# A nanobody against ribosomal protein bL21

A single aspartate supplied the only acidic side chain at this site on bL21, a protein of the bacterial large ribosomal subunit. Around it lay strands bearing valine, leucine and tyrosine, and a loop presenting glutamine and proline.

Target sequence: MYAVVDIKGFQYKCEAGKSLVIPRVAEAEVGDKIVFENVLLISENGAAQVGQPTVKGAKVETTVIAHGKGDKVIHYRKYRRKGFQKKKGHRQPFTEVEVTAITK

Starting nanobody: QVKLEESGGGLVQAGRSLRLSCAASEHLDSFYYVGWFRQAPGKERESVAVIFTRIDEISYADSVKGRFTISRDNAKKTLYLQMNSLKPEDTAVYYCAAFRGTKPELSSWGQGTQVTVSS

The two are predicted to dock like this:
């Protein structure tokens, strides 16, 4: 059983007992519960319930396990008719959560 | 306003194939997900196949697994549905849909293309 959720404009595949790295949730502490309700899909035993756009009543429950900053993010350029330039990296704050339940 | 235009429907004998196309007015990666839905007479609209384009997650309805394949061409802004081993039960109006967010007003639907599978 898995779900696809939208968190702050990003989509994540969620399975109970597995973790996600999401954009930092500033007010959350390690051990806190976070419930995500913007569920776009739930799949169980190959049977999928797809939202139009969300699956009403569906939830993904998580527990915060860590906060941190990721590696630098590099946005780079096209090779076509123009020269190549690298952008300087930017580290992204993150929160790691464990998926504890997926509910319909 | 996103425009979605389906093509490729028609009348076909059971066991044969069709390929549906959906031309979008925007790049497919601008959407949270895109996909094919169908509605048979007297039934609710159901999902057939969807792609979450940014995470490359594909989901199929159980009734079409192994027979249908969703794919896309980003350069052409086009979504495809290859439908093999068609059955009379696949007869429906097929809709292309694209979803930009979590609110209903951020969803876009094509006008539909009829697929009729004769025995």
């Amino acid at each position: 059983m898995y779900a696809v959720v939208d968190i702050k404009g990003f989509q994540y595949k969620c399975e109970a007992g597995k973790s996600l790295v999401i954009p930092r949730v500033a007010e959350a502490e390690v051990g806190d519960k976070i419930v995500f309700e913007n569920v776009l899909l739930i799949s169980e035993n190959g049977a999928a319930q797809v939202g139009q756009p969300t699956v009403k009543g569906a939830k993904v429950e998580t527990t915060v396990i860590a906060h941190g900053k990721g590696d630098k993010v590099i946005h780079y350029r096209k090779y076509r008719r123009k020269g190549f330039q690298k952008k300087k990296g930017h580290r992204q704050p993150f929160t790691e959560v464990e998926v504890t339940a997926i509910t319909k | 306003q996103v425009k979605l235009e389906e093509s490729g429907g028609g009348l076909v004998q059971a066991g044969r194939s069709l390929r549906l196309s959906c031309a979008a007015s925007e790049h497919l990666d601008s959407f949270y997900y895109v996909g094919w839905f169908r509605q048979a007479p007297g039934k609710e609209r159901e999902s057939v196949a969807v792609i979450f384009t940014r995470i490359d997650e594909i989901s199929y309805a159980d009734s079409v697994k192994g027979r249908f394949t969703i794919s896309r061409d980003n350069a052409k802004k086009t979504l495809y549905l290859q439908m093999n081993s068609l059955k009379p039960e696949d007869t429906a109006v097929y809709y292309c849909a694209a979803f930009r967010g979590t609110k209903p007003e951020l969803s876009s639907w094509g006008q539909g293309t009829q697929v009729t599978v004769s025995s």

All structures and binding effects described here were inferred by computation, not observed in experiments. Residues are numbered sequentially along each chain, without an antibody numbering scheme. Each nanobody mutant was made from, and compared with, the best design so far, called the template.

## CDR2 and the target's strands

The first mutant changed valine 34 to isoleucine in CDR1 and glutamate 57 to leucine in CDR2, and was expected to help greatly. Glu57 had formed a salt bridge with target Lys13 and a hydrogen bond with target Tyr2. Leucine gave up both bonds but lay against the same residues and also reached target Val4, suggesting that nonpolar contact suited this patch. Position 34 made no steady target contact in either form. This mutant became the template.

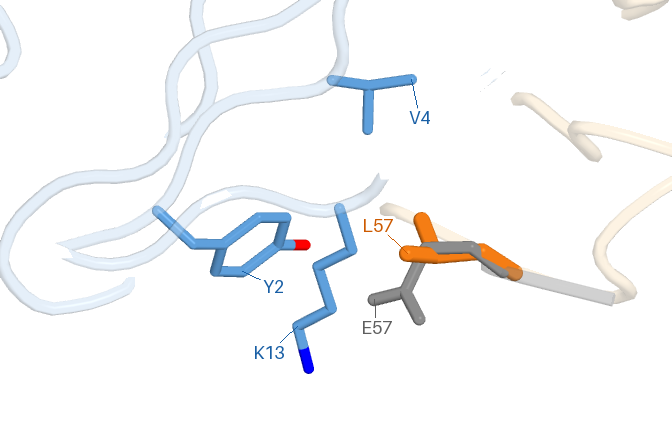
Glutamate 57 to leucine, with the old side chain gray, the new one orange, and target Tyr2, Val4 and Lys13 blue. Here and below, any dashes link polar atoms that lie close in one sampled model; the text follows the consensus of the predictions, so the two can differ.

Phenylalanine 52 to tyrosine in CDR2, with glycine 101 to lysine in CDR3, was expected to hurt severely. Phe52 had rested on target Val4, Leu40 and Leu41, while Gly101 grazed target Pro53. The mutant could not be placed reliably on the target, so no new contacts explained the loss.

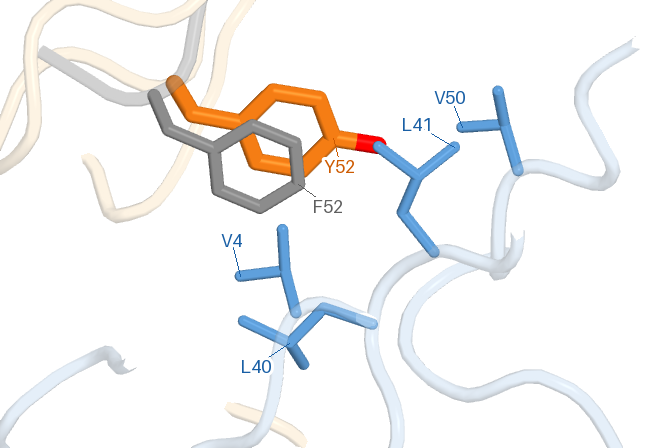
Phenylalanine 52 to tyrosine, with target Val4, Leu40, Leu41 and Val50.

Returning leucine 57 to glutamate while changing proline 104 to alanine in CDR3 was expected to hurt. Glutamate recovered the salt bridge to target Lys13 but lacked leucine's packing on target Tyr2 and Val4. Alanine only brushed target Pro53, where proline had rested. Either loss of nonpolar contact could have been responsible.

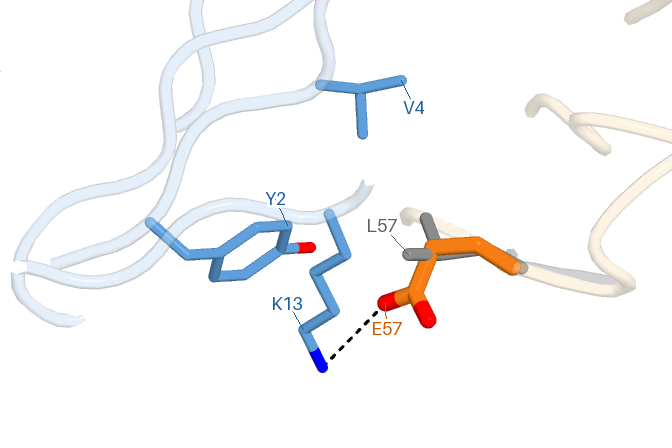
Leucine 57 to glutamate, beside target Tyr2, Val4 and Lys13.

## CDR1 and the framework contacts

Tyrosine 33 to asparagine in CDR1 came with leucine 106 to aspartate in CDR3, a pairing expected to help. Tyr33 had lain against target Leu40 and Pro53 and hydrogen-bonded to the backbone of target Gly51 and Pro53. Asn33 had no steady target contact, nor did either residue at 106.

Elsewhere, binder Tyr32 let go of target Asp6, and binder Arg54 of target Gly9. In exchange, the backbone of framework Arg45 bonded to target Gln52, framework Ser47 bonded to the backbone of target Val50, and binder Phe52 reached that same valine. Removing the bulky ring may have let the framework settle closer. Both replacements were carried forward.

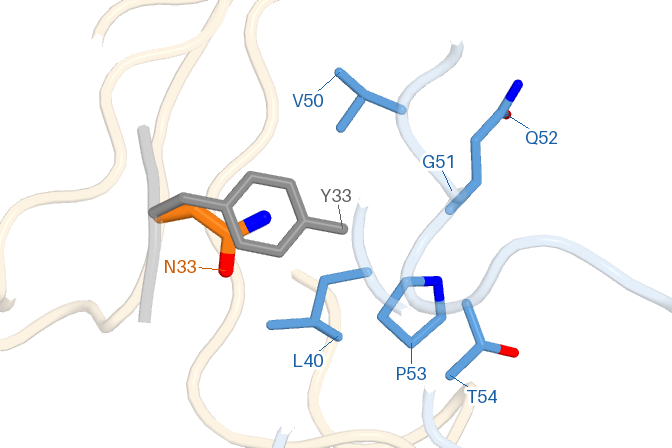
Tyrosine 33 to asparagine, near target Leu40, Gly51 and Pro53.

Little change was expected from tyrosine 32 to phenylalanine in CDR1 together with phenylalanine 52 to tyrosine. Phe32 touched target Asp6 as well as Gln11, whereas Tyr52 kept only target Leu41. The new framework hydrogen bonds disappeared, perhaps offset by added packing from binder Phe37 and Leu57. The template was retained.

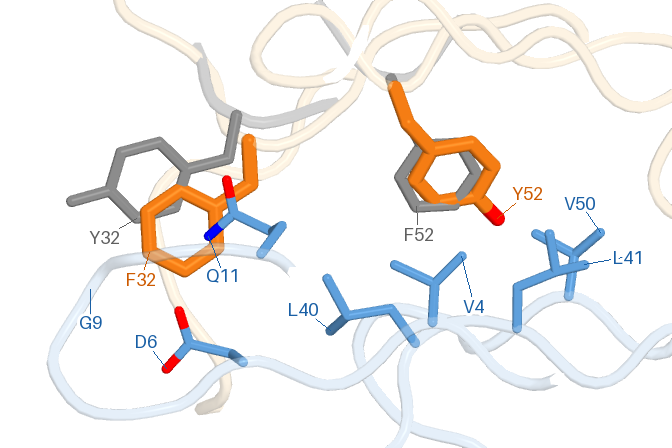
Tyrosine 32 to phenylalanine and phenylalanine 52 to tyrosine, with target Asp6, Gln11, Leu40 and Leu41.

## CDR3 and the flank of CDR2

Serine 59 to asparagine in CDR2, combined with threonine 102 to asparagine in CDR3, was expected to hurt. Asn59 settled on target Leu41, which serine had only skimmed, and Asn102 added a hydrogen bond to target Asp6 while keeping threonine's packing. However, binder Ser47 lost its bond to target Val50, binder Phe52 left that valine, and binder Asp62 left target Ala47. These losses apparently outweighed the local gains.

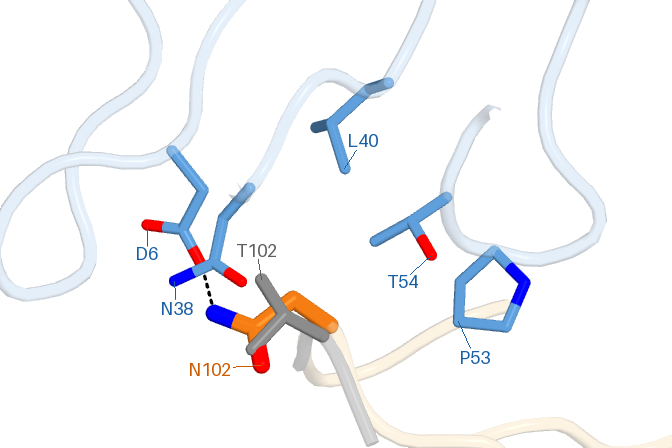
Threonine 102 to asparagine, near target Asp6 and Asn38.

A mutant changing serine 59 to phenylalanine and proline 104 to methionine was expected to hurt badly. The new ring pressed on target Ala48 and Val50, while methionine made only glancing contact with target Gln52 and Pro53. The same contacts of binder Ser47, Phe52 and Asp62 were lost, possibly because the ring crowded its neighbors.

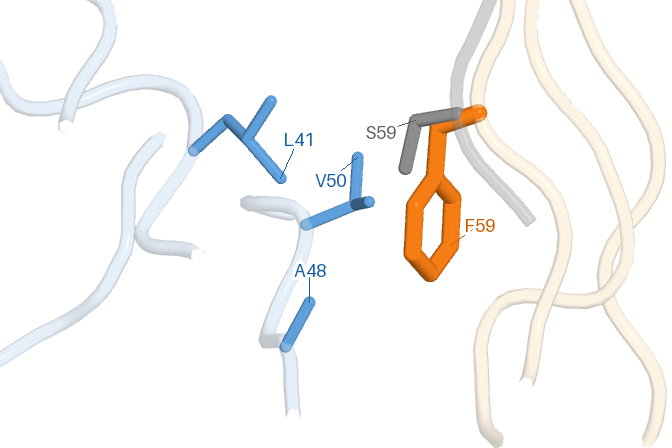
Serine 59 to phenylalanine, facing target Leu41, Ala48 and Val50.

Together, tyrosine 32 to isoleucine and phenylalanine 99 to tyrosine in CDR3 were expected to hurt. Both positions kept their target partners, Gln11 for the first and Gln52 and Pro53 for the second. Yet the hydrogen bonds from framework Arg45 and Ser47 vanished, hinting at a shift in how the nanobody sat.

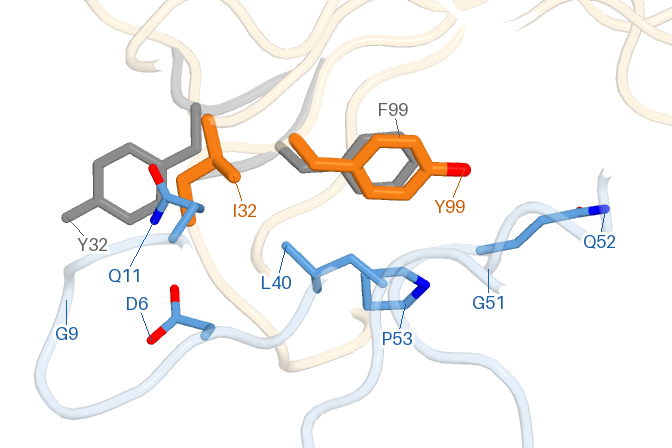
Tyrosine 32 to isoleucine and phenylalanine 99 to tyrosine, with target Gln11, Gln52 and Pro53.

Within CDR3, phenylalanine 99 to serine and serine 107 to aspartate were expected to hurt greatly. Serine was too small to cover target Gln52 and Pro53 as the ring had, and the same framework bonds broke. New contacts from binder Asp107 to target Pro53 and from binder Tyr32 to target Asp6 seemed poor compensation.

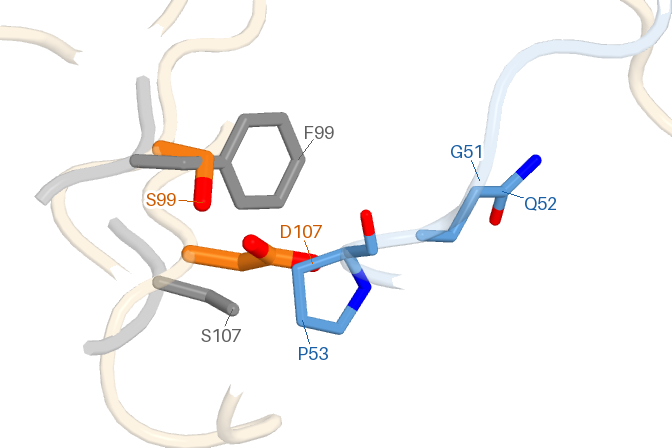
Phenylalanine 99 to serine and serine 107 to aspartate, beside target Gly51, Gln52 and Pro53.

Reverting isoleucine 34 to valine and aspartate 106 to leucine was expected to make little difference. Neither position had steady contact with the target before or after. This suggested that the earlier gains had come mainly from their companions, Leu57 and Asn33. The template kept Ile34 and Asp106.

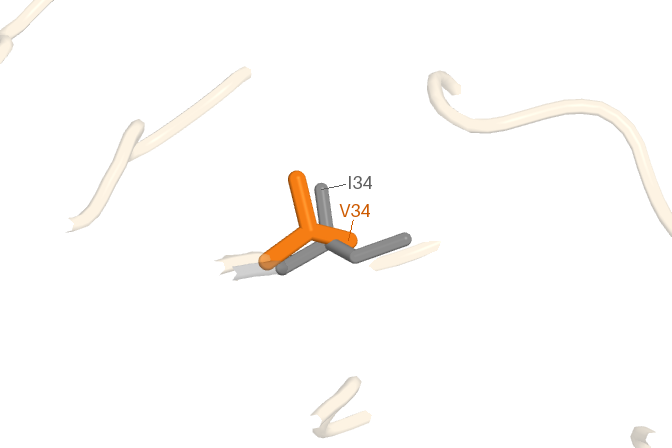
Isoleucine 34 to valine, with no target residue close enough to be drawn.

## The valine and leucine patch

Isoleucine 55 to leucine in CDR2, paired with phenylalanine 99 to tyrosine, was expected to hurt severely. Leu55 still met target Val4 and Gln11, and Tyr99 still covered target Gln52 and Pro53. Binder Ser47 lost its hydrogen bond, but the contacts did not explain so large a penalty.

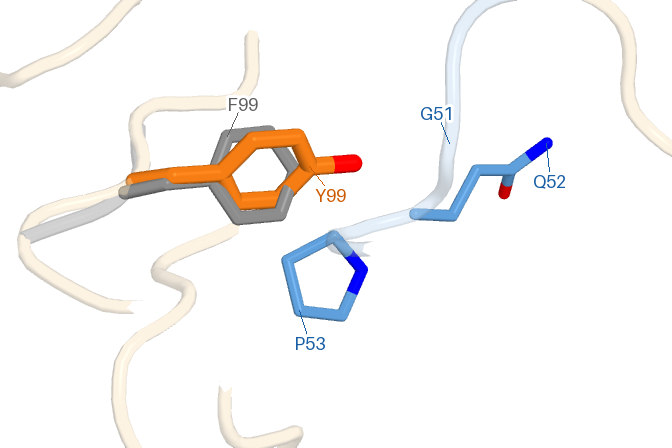
Phenylalanine 99 to tyrosine, near target Gly51, Gln52 and Pro53.

Changing phenylalanine 52 to isoleucine and serine 59 to asparagine was expected to hurt. Ile52 kept target Val4 and reached Gln11, but abandoned target Leu40, Leu41 and Val50. Although Asn59 picked up that Leu41 and binder Tyr32 gained contacts, the bonds from framework Arg45 and Ser47 were lost. A branched side chain probably spanned this patch less well than a flat ring.

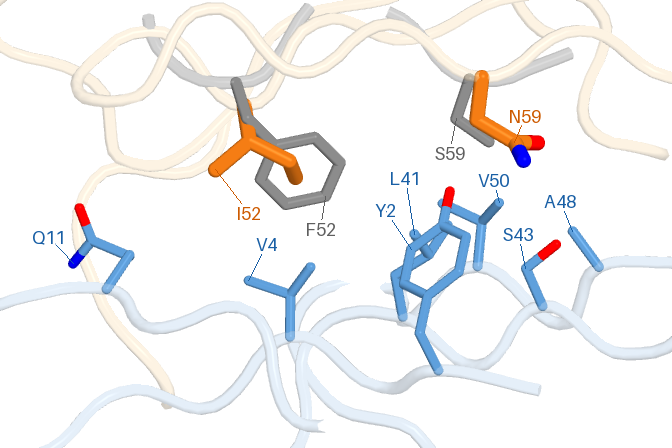
Phenylalanine 52 to isoleucine and serine 59 to asparagine, with target Val4, Gln11, Leu41 and Val50.

Tyrosine 32 to leucine and serine 59 to tyrosine gave a mutant expected to hurt binding badly. Leu32 made only faint contacts, and Tyr59 leaned on target Ala48 and Val50. That target valine lost its packing with the binder's own Val50, and the Arg45 and Ser47 framework bonds broke again, consistent with crowding by a ring at 59.

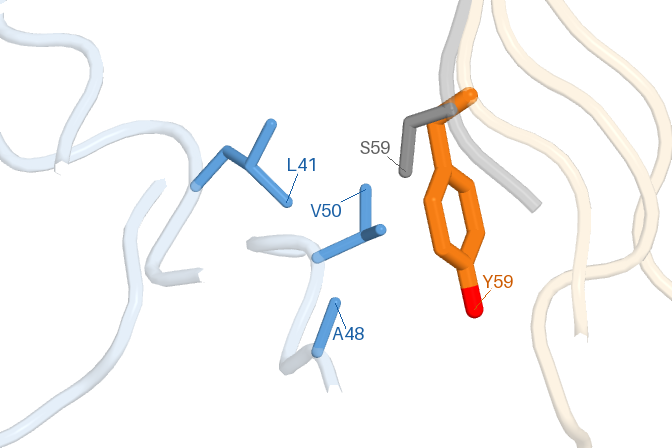
Serine 59 to tyrosine, facing target Leu41, Ala48 and Val50.

Phenylalanine 52 to tyrosine, this time with isoleucine 55 to threonine, was expected to hurt greatly. The original side chains had shared target Val4, and both replacements brought hydroxyl groups to a largely nonpolar surface. The cost of burying them was a possible cause, but no dependable model of the complex emerged.

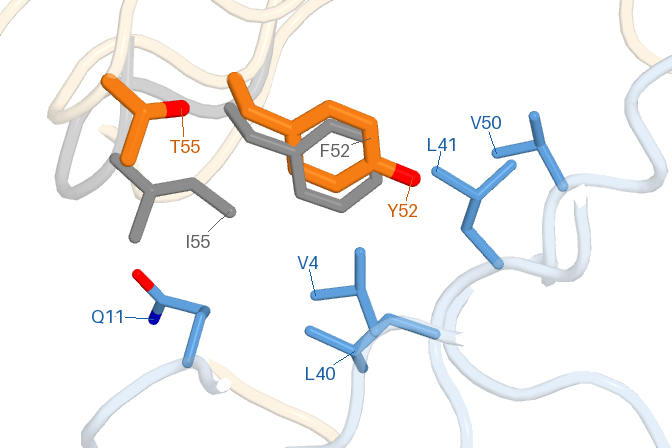
Phenylalanine 52 to tyrosine and isoleucine 55 to threonine, with target Val4, Gln11, Leu40 and Leu41.

## CDR1 and the polar rim

Tyrosine 32 to glutamine with serine 59 to leucine was expected neither to help nor to hurt. Position 32 moved from target Gln11 to Leu40, and Leu59 fitted against target Leu41, Ala48 and Val50. The framework bonds survived, perhaps because leucine was more accommodating than a ring, though binder Phe52 lost target Val4. Neither replacement was kept.

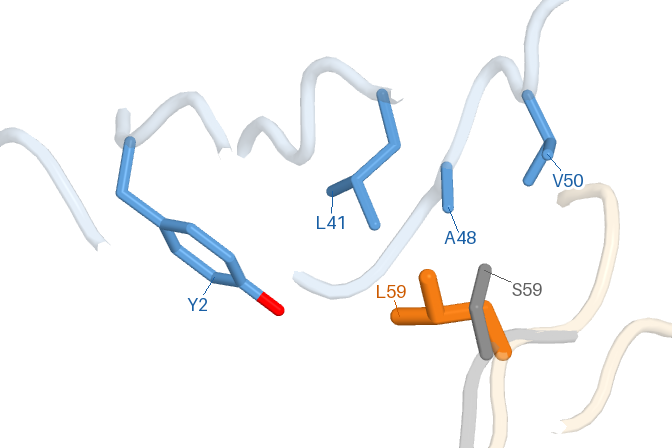
Serine 59 to leucine, beside target Leu41, Ala48 and Val50.

On its own, tyrosine 32 to lysine was expected to help. Tyrosine had simply rested on target Gln11, whereas lysine formed a salt bridge with target Asp6 and a hydrogen bond to the backbone of target Gly9. Binder Asn33 also gained a bond to target Gln11. A flexible, positively charged side chain appeared to suit this acidic spot, and the mutant became the template.

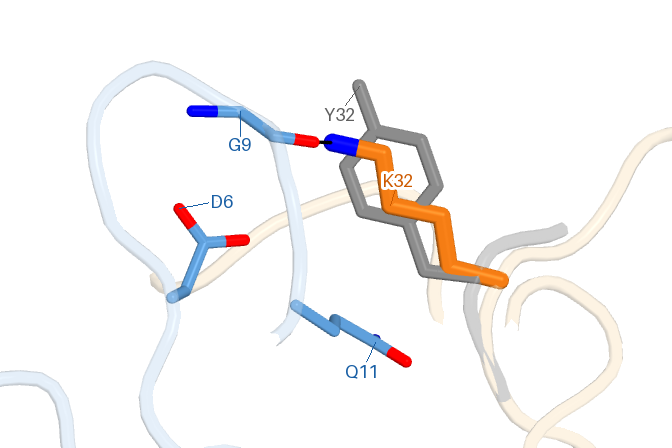
Tyrosine 32 to lysine, among target Asp6, Gly9 and Gln11.

Asparagine 33 to tyrosine, alongside proline 104 to serine, was expected to hurt severely. Tyr33 regained its old contacts with target Leu40, Gly51 and Pro53, and serine, like proline, only grazed that Pro53. Asparagine's bond to target Gln11 was gone, and framework Arg45 lost its hold on target Gln52. The ring at 33 again seemed to compete with framework contact.

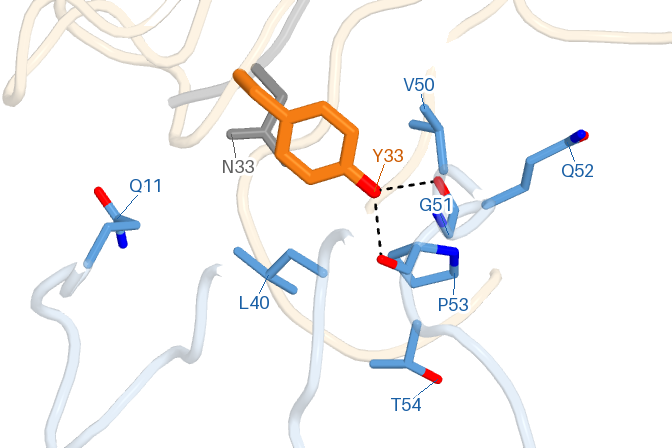
Asparagine 33 to tyrosine, with target Gln11, Leu40, Gln52 and Pro53.

## The whole interface

The best design carried tyrosine 32 to lysine, tyrosine 33 to asparagine, valine 34 to isoleucine, glutamate 57 to leucine and leucine 106 to aspartate. Its interface was modelled with confidence, and it was predicted to bind far better than the starting nanobody.

Final nanobody: QVKLEESGGGLVQAGRSLRLSCAASEHLDSFKNIGWFRQAPGKERESVAVIFTRIDLISYADSVKGRFTISRDNAKKTLYLQMNSLKPEDTAVYYCAAFRGTKPEDSSWGQGTQVTVSS

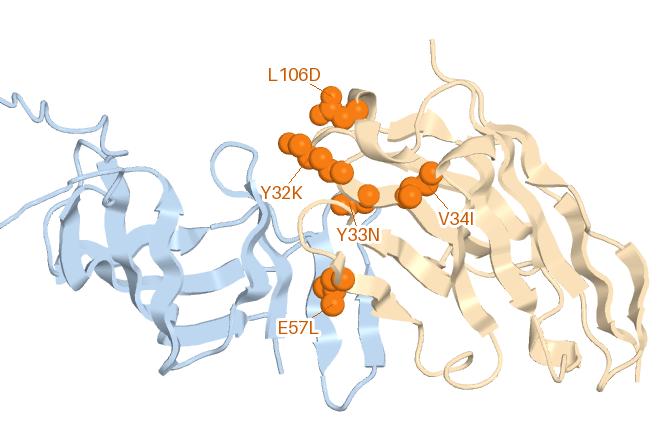
The final complex, with the target pale blue, the binder pale orange, and side chains that differ from the start as orange spheres.

The predictions favored lysine at binder position 32, opposite target Asp6, the only replacement tested alone. Beside it they preferred a small polar asparagine at 33 to tyrosine. Over the target's valines and leucines they favored nonpolar Phe52 and Ile55, with Phe99 against target Gln52 and Pro53. Leucine fared better than glutamate at 57, although it had no steady contact in the final model. Framework Arg45 and Ser47 bonded to target Gln52 and Val50, and most unfavorable mutants of templates with these bonds lost at least one.

On the evidence of paired replacements, the predictions discouraged aromatic rings or asparagine at 59 and any tested substitute for binder Ile55, Phe99 or Pro104. Tyrosine at 52 was at best tolerated. Above all, they disfavored gaining a local contact at the expense of the framework's hydrogen bonds.